A tryptophan in a loop marks this site on [ribosomal protein bS18]-alanine N-acetyltransferase from Legionellaceae, next to a helix that mixes hydrophobic and acidic side chains. The binder is a helical minibinder of 63 residues. None of these designs has been made or assayed, so every structure and binding outcome is computed.

Target sequence: MRPKIRPMQQNDIDRVYEIEVMSHRAPWSRDILSDCVLVGYDCRVIESKKRIEGYVICRYSFNVCHILNLCVAVSAQRKGYGRSLLRAVLSSLVNTNFDTVILEVRPSNVAALALYEKFGFRKDAIKEAYYQDENGYEDAILLKKLISKKQT

Starting binder sequence: MKLKDIGLKENYSEPQREVIAELLKDLLEAIEKGDSKKAKEKFKRLASLFKSPEDVIEAIKRA

On the target, that tryptophan is W28, and the helix carries D31, I32, D35, C36, L38 and V39. The binder meets them mainly through its first helix. Each trial alters the incumbent, the best design so far, and is compared with it.

## Trial 1: E14K and L23I

Against the target, the E14K/L23I variant is predicted to perform far worse than the incumbent. In the binder's first helix, E14 lies against target Y130, and L23 against target D35 and V39. The variant has no reliable placement, so its contacts are unknown. Either the charge reversal or isoleucine's branching close to the backbone could be responsible.

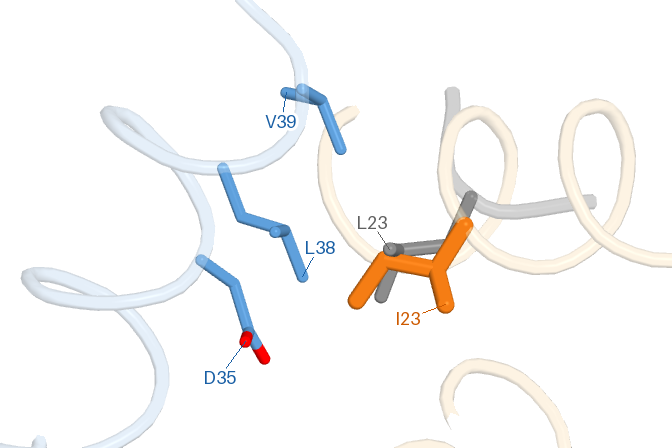
L23I beside target D35, L38 and V39, with the old side chain gray, the new one orange and the target's residues blue. These views use one predicted model apiece and draw its polar contacts as dashes; the description keeps to bonds found in a majority of the models.

## Trial 2: S48I

In the S48I variant, modelled recognition of the target is poorer. S48, in the binder's second helix, has no steady partner, and isoleucine only grazes target D31. Binder L49 also settles against target I32. An acid is an unpromising neighbor for a hydrophobic side chain, but these contacts do not clearly explain the decline.

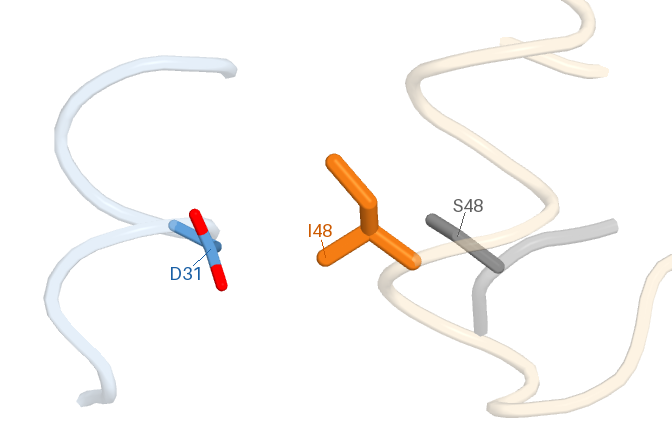
S48I next to target D31.

## Trial 3: E14V and L23R

Against the incumbent, E14V with L23R likely loses heavily on predicted binding. No dependable arrangement emerges to replace binder E14's contact with target Y130 or L23's with D35 and V39. Arginine could in principle pair with D35, but it also brings charge toward hydrophobic V39. Its effect cannot be separated from the valine's.

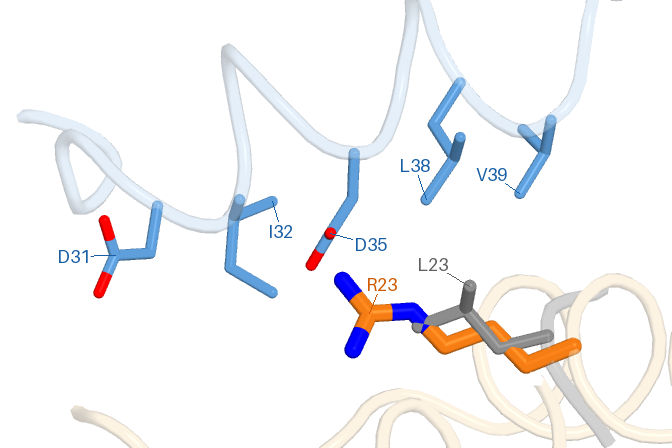
L23R, laid onto the earlier design's pose, near target I32, D35, L38 and V39.

## Trial 4: V19K and R45H

V19K and R45H on the binder: predicted binding is sharply down from the incumbent. Binder V19 nestles among target I32, D35, C36 and Y41, while R45 in the second helix forms a salt bridge with D35. The variant cannot be placed with confidence. Lysine puts a long, charged chain in a largely hydrophobic spot and histidine is mostly neutral, so either may hurt.

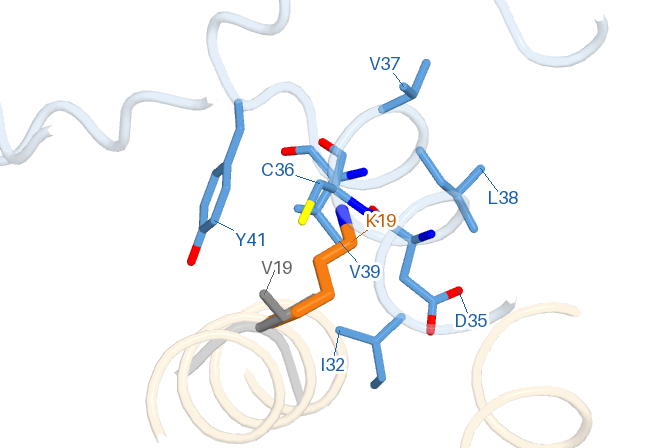
V19K, laid onto the earlier design's pose, among target I32, D35, C36 and Y41.

## Trial 5: E14D and Q16L

The E14D/Q16L variant is expected to perform much worse against the target than the incumbent. Binder Q16 rests on target W28 and I32 and hydrogen bonds to the backbone of S29. Leucine's side chain cannot make that bond, and aspartate shortens position 14's reach toward target Y130. Both are plausible costs, but the variant's position is too uncertain to show what is lost.

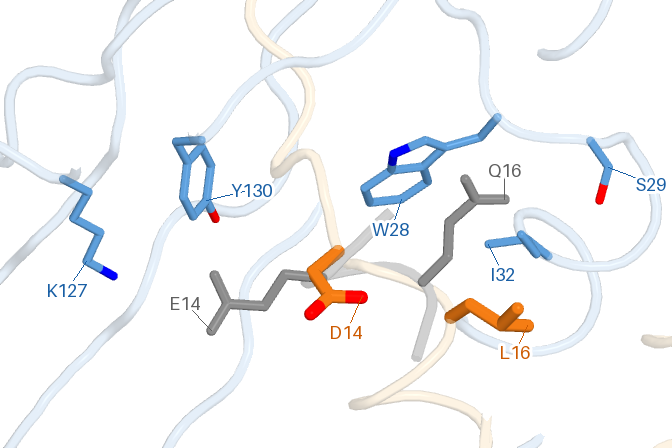
Q16L and E14D with target W28, S29, I32, K127 and Y130.

## Trial 6: R45K

In the R45K variant, predicted recognition of the target is intact. Lysine keeps the salt bridge to target D35 and also lies against that residue, suggesting that positive charge matters more here than arginine's particular shape. The incumbent keeps R45.

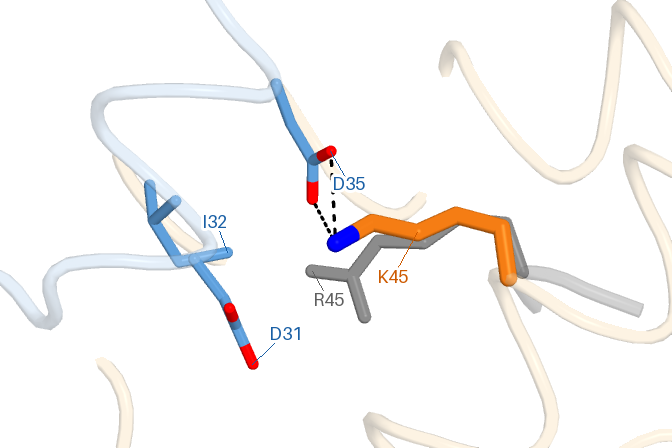
R45K near target D31, I32 and D35.

## Trial 7: Y12H

Against the incumbent, Y12H likely loses by a wide margin on modelled binding. Y12, in the loop before the binder's first helix, leans on target I32. With histidine there, the binder finds no convincing position. The smaller, more polar ring probably covers the isoleucine less well.

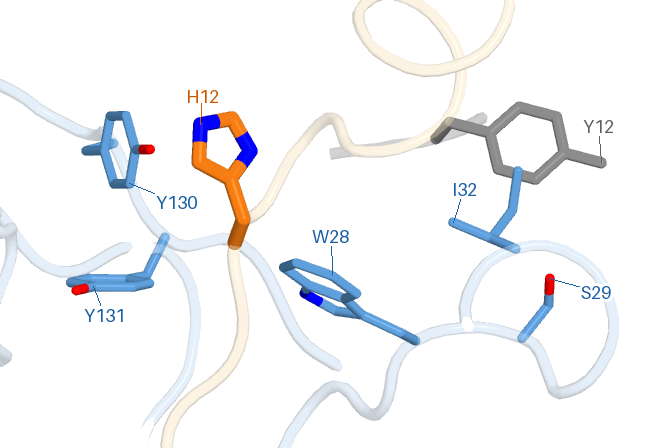
Y12H, laid onto the earlier design's pose, near target W28, S29 and I32.

## Trial 8: E14Y and V19L

E14Y and V19L on the binder: computed binding is far below the incumbent's. The original residues touch target Y130 and the cluster around I32 and C36, respectively, and the variant yields no trustworthy complex. Leucine stays hydrophobic but may be too large for valine's place, although the tyrosine could equally be at fault.

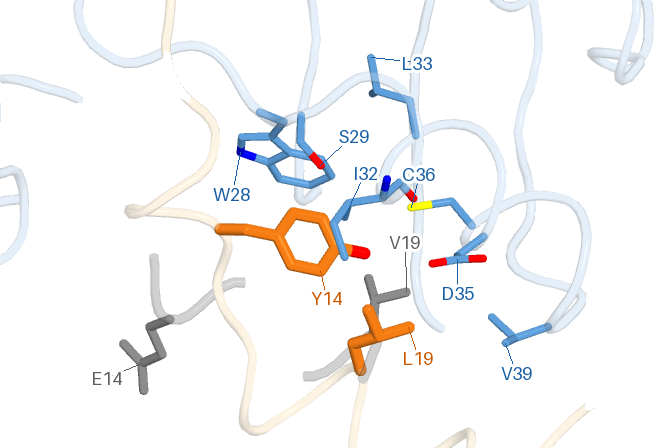
V19L and E14Y, laid onto the earlier design's pose, with target W28, I32, D35, C36 and V39.

## Trial 9: V19T

Against the target, the V19T variant is predicted to fare far worse than the incumbent. Threonine nearly matches valine's shape, trading a methyl for a hydroxyl, yet the fit among target I32, D35, C36 and Y41 gives way to an uncertain placement. This lone change suggests that the spot needs a nonpolar side chain. Together with the leucine variant, it hints that size matters too.

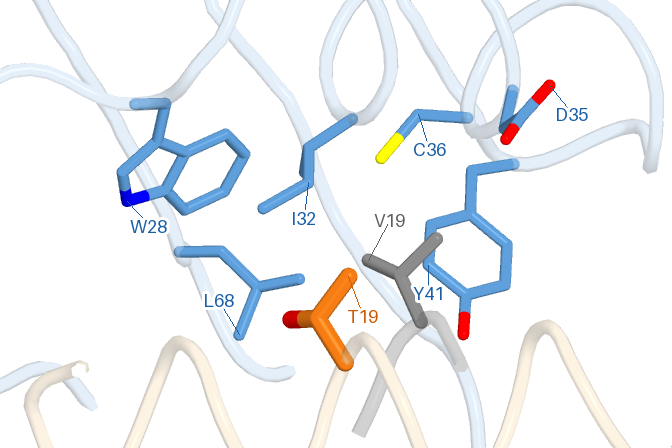
V19T among target I32, D35, C36 and Y41.

## Trial 10: E22F and P53K

In the E22F/P53K variant, recognition of the target is expected to be poorer. E22, in the binder's first helix, lies against target V39, whereas phenylalanine reaches R59, H66 and L68. Binder P15 gains target Y130 and L49 gains I32, but V19 loses D35. Position 53, in the third helix, has no steady target contact either way. The ring may draw the binder off its seat, though a folding effect from P53K cannot be excluded.

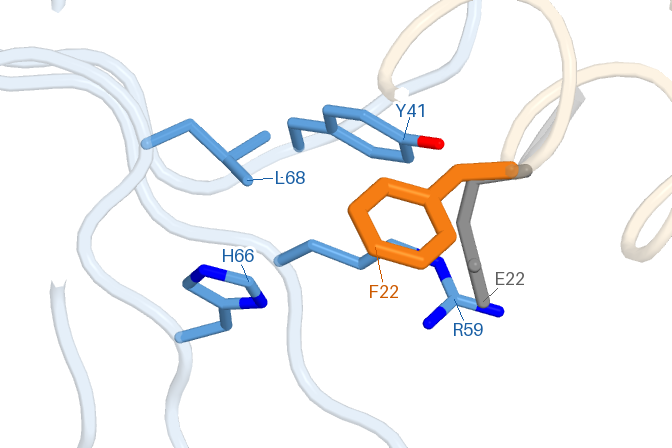
E22F with target Y41, R59, H66 and L68, the old binder laid onto the new pose.

## Trial 11: E14W

Against the incumbent, E14W likely loses badly on predicted binding. Tryptophan still touches target Y130, and binder P15 now does too, so the contacts do not explain the drop. Losing the negative charge near target K127 is one possibility. That would not cover the aspartate variant, which also carries Q16L.

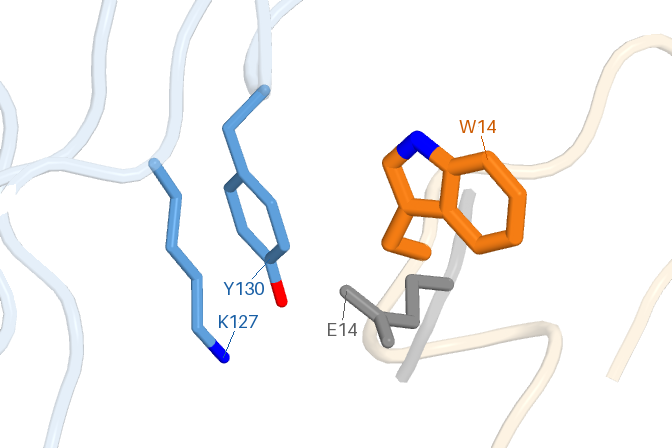
E14W beside target K127 and Y130.

## Trial 12: E18Q and I20M

E18Q and I20M on the binder: modelled binding falls steeply from the incumbent. In the first helix, E18 only brushes target Y41, R59 and L68, while glutamine rests against R59. Methionine keeps I20's contact with target I32. Binder E22 gains a salt bridge to R59, and P15 reaches target Y130. These gains leave the result unexplained, though the lost charge or methionine's flexibility may contribute.

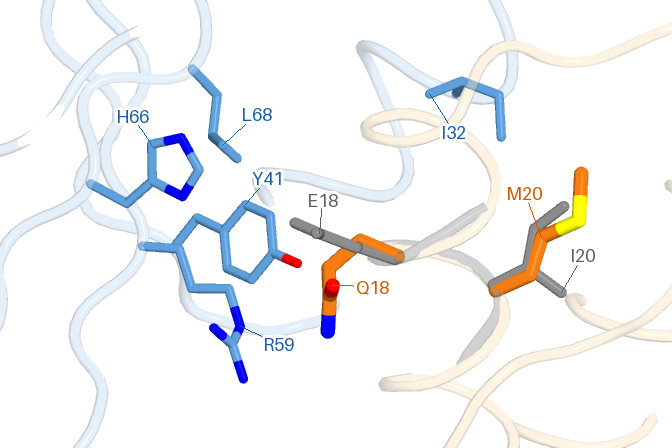
E18Q and I20M with target I32, Y41, R59, H66 and L68.

## Trial 13: D5N and K42Y

Against the target, the D5N/K42Y variant is predicted to perform better than the incumbent. K42, in the binder's second helix, hardly reaches target L38, but tyrosine sits against it. Loop position 5 has no steady target contact before or after. A ring covering the leucine is the likelier explanation, although neither change is tried alone. Both carry forward in the new incumbent.

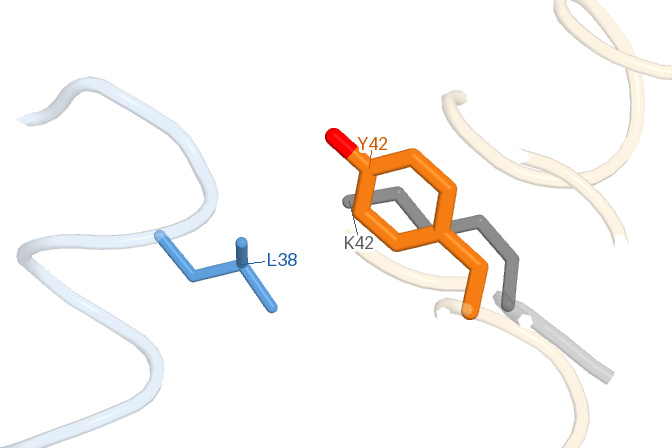
K42Y beside target L38.

## Trial 14: E22Q and S48I

In the E22Q/S48I variant, computed recognition of the target is essentially intact. Binder E22 now touches target V39 and Y41, and glutamine retains only V39. I48 again skims target D31, while binder R45 gains a salt bridge to D31 and L49 meets I32. Gains and losses may cancel, but it is unclear why S48I is tolerated in this setting. Neither change is kept.

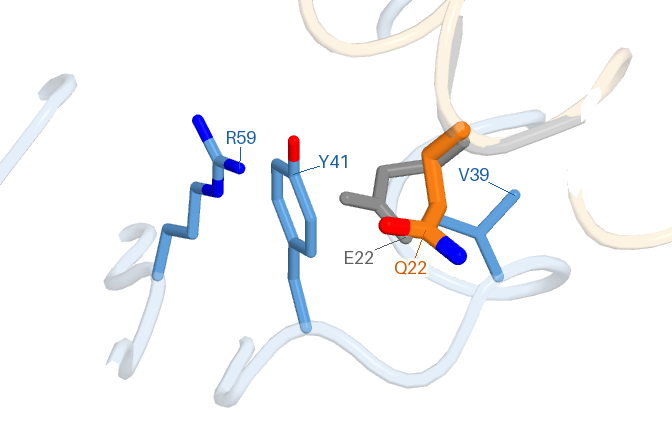
E22Q near target V39, Y41 and R59.

## Trial 15: L23A

Against the incumbent, L23A likely loses a great deal of predicted binding. Alanine removes most of the side chain that covers target D35 and V39, and the binder no longer settles reliably. Leucine's bulk appears necessary. The earlier isoleucine and arginine variants suggest that its shape and chemistry matter as well, though both carry a second change.

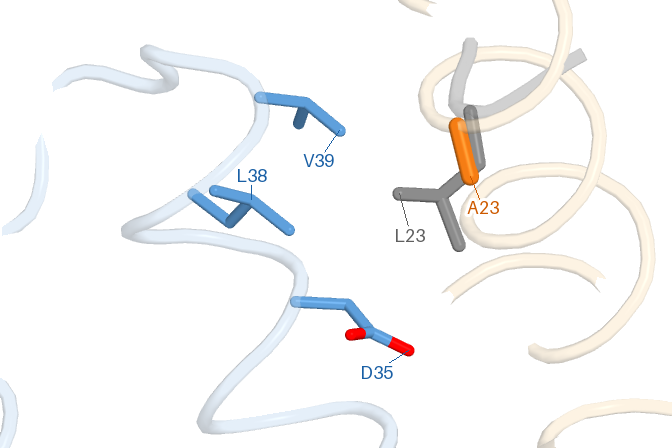
L23A, laid onto the earlier design's pose, near target D35, L38 and V39.

## Trial 16: E10T and V19H

E10T and V19H on the binder: expected binding is far down on the incumbent. Loop residue E10 has only a glancing contact with target S29, whereas V19 is central, among I32, D35, C36 and Y41. The variant's placement is unresolved. Histidine, larger and more polar than valine, is the stronger suspect given the other results at position 19.

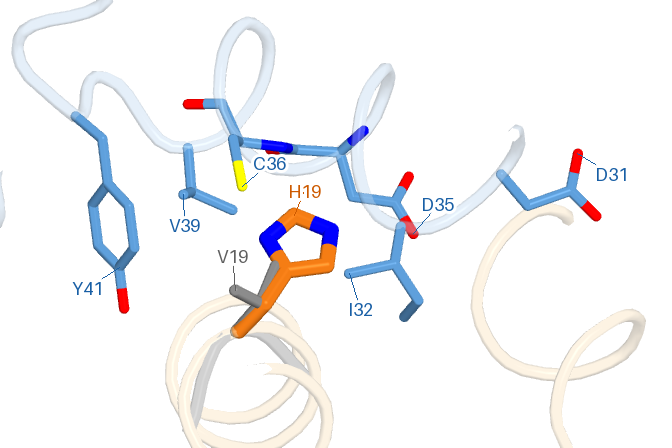
V19H, laid onto the earlier design's pose, among target I32, D35, C36 and Y41.

## Trial 17: P15E and E22F

Against the target, the P15E/E22F variant performs worse than the incumbent in the prediction. Binder P15 rests on target W28, and glutamate keeps that contact, hydrogen bonds to it and reaches Y130 and Y131. F22 again meets target R59, H66 and L68, leaving V39 and Y41.

The binder shifts. Its Q16 gains a hydrogen bond to the backbone of target P27, and its E18 trades a salt bridge with target R59 for one with K127, nearing like-charged E104. Binder V19 loses target D35 and C36. Both E22F variants loosen V19's contacts, suggesting that the new ones come at the expense of the core.

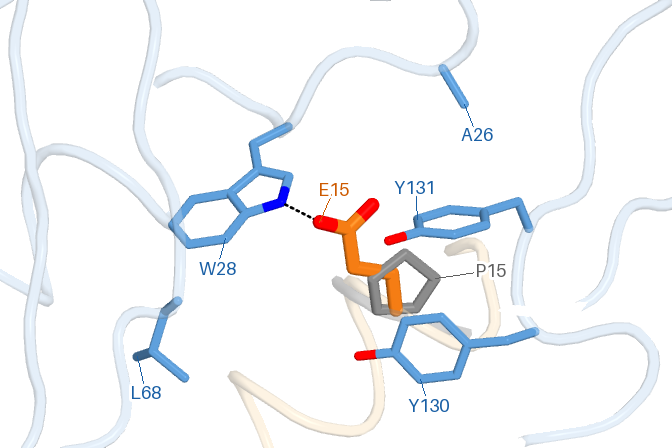
P15E with target W28, Y130 and Y131, the old binder laid onto the new pose.

## Trial 18: L49Y

In the L49Y variant, predicted recognition of the target is better. L49, in the binder's second helix, makes only faint contact with target I32 and D35. Tyrosine lies against D31, I32 and D35, and hydrogen bonds to D35 and to the backbone of D31 and I32. A ring tipped with a hydroxyl seems well suited to this partly hydrophobic, partly polar patch. The change is kept.

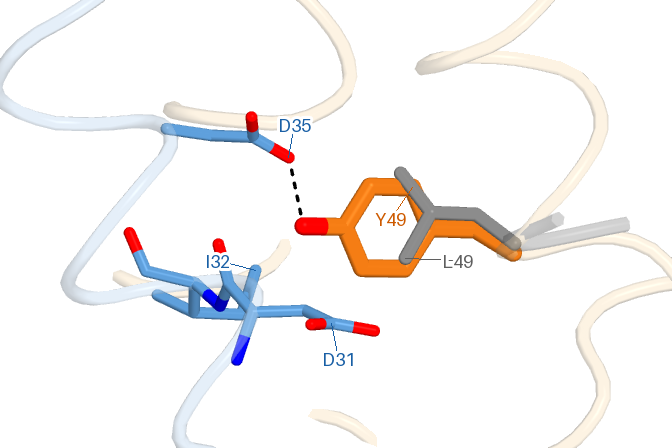
L49Y against target D31, I32 and D35.

## What the target wants

The best design combines D5N, K42Y and L49Y. It is predicted to bind far better than the start, with a confidently modelled interface.

Final binder sequence: MKLKNIGLKENYSEPQREVIAELLKDLLEAIEKGDSKKAKEYFKRLASYFKSPEDVIEAIKRA

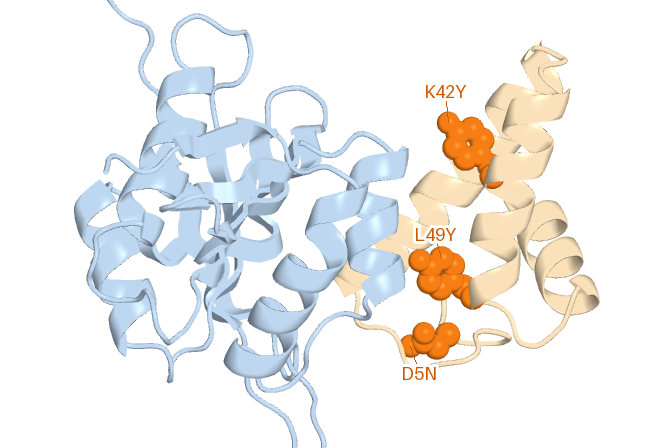
The final complex, with the target pale blue, the binder pale orange and the side chains that differ from the start as orange spheres.

The predictions favor a close hydrophobic fit along the target's helix. On the binder, this means a small nonpolar valine at 19, leucine at 23 over target D35 and V39, and tyrosine at 12 against I32, which I20 also covers. Binder P15 and Q16 rest on target W28, with Q16 bonding to the backbone of S29. Glutamates at binder positions 14 and 18 form salt bridges with target K127 and R59 in the final model.

The modelled gains come with changes in the binder's second helix, at positions that start with little contact. Tyrosine at 49 has the clearest support, and tyrosine at 42 probably helps by covering target L38. Position 45 accepts either arginine or lysine opposite target D35.

The predictions argue against polarity at binder position 19, alanine at 23, histidine at 12 and tryptophan at 14. Less certainly, they disfavor larger side chains at 19 and phenylalanine at 22. Extra contacts alone are a poor guide, especially when they pull V19 away from the target's helix.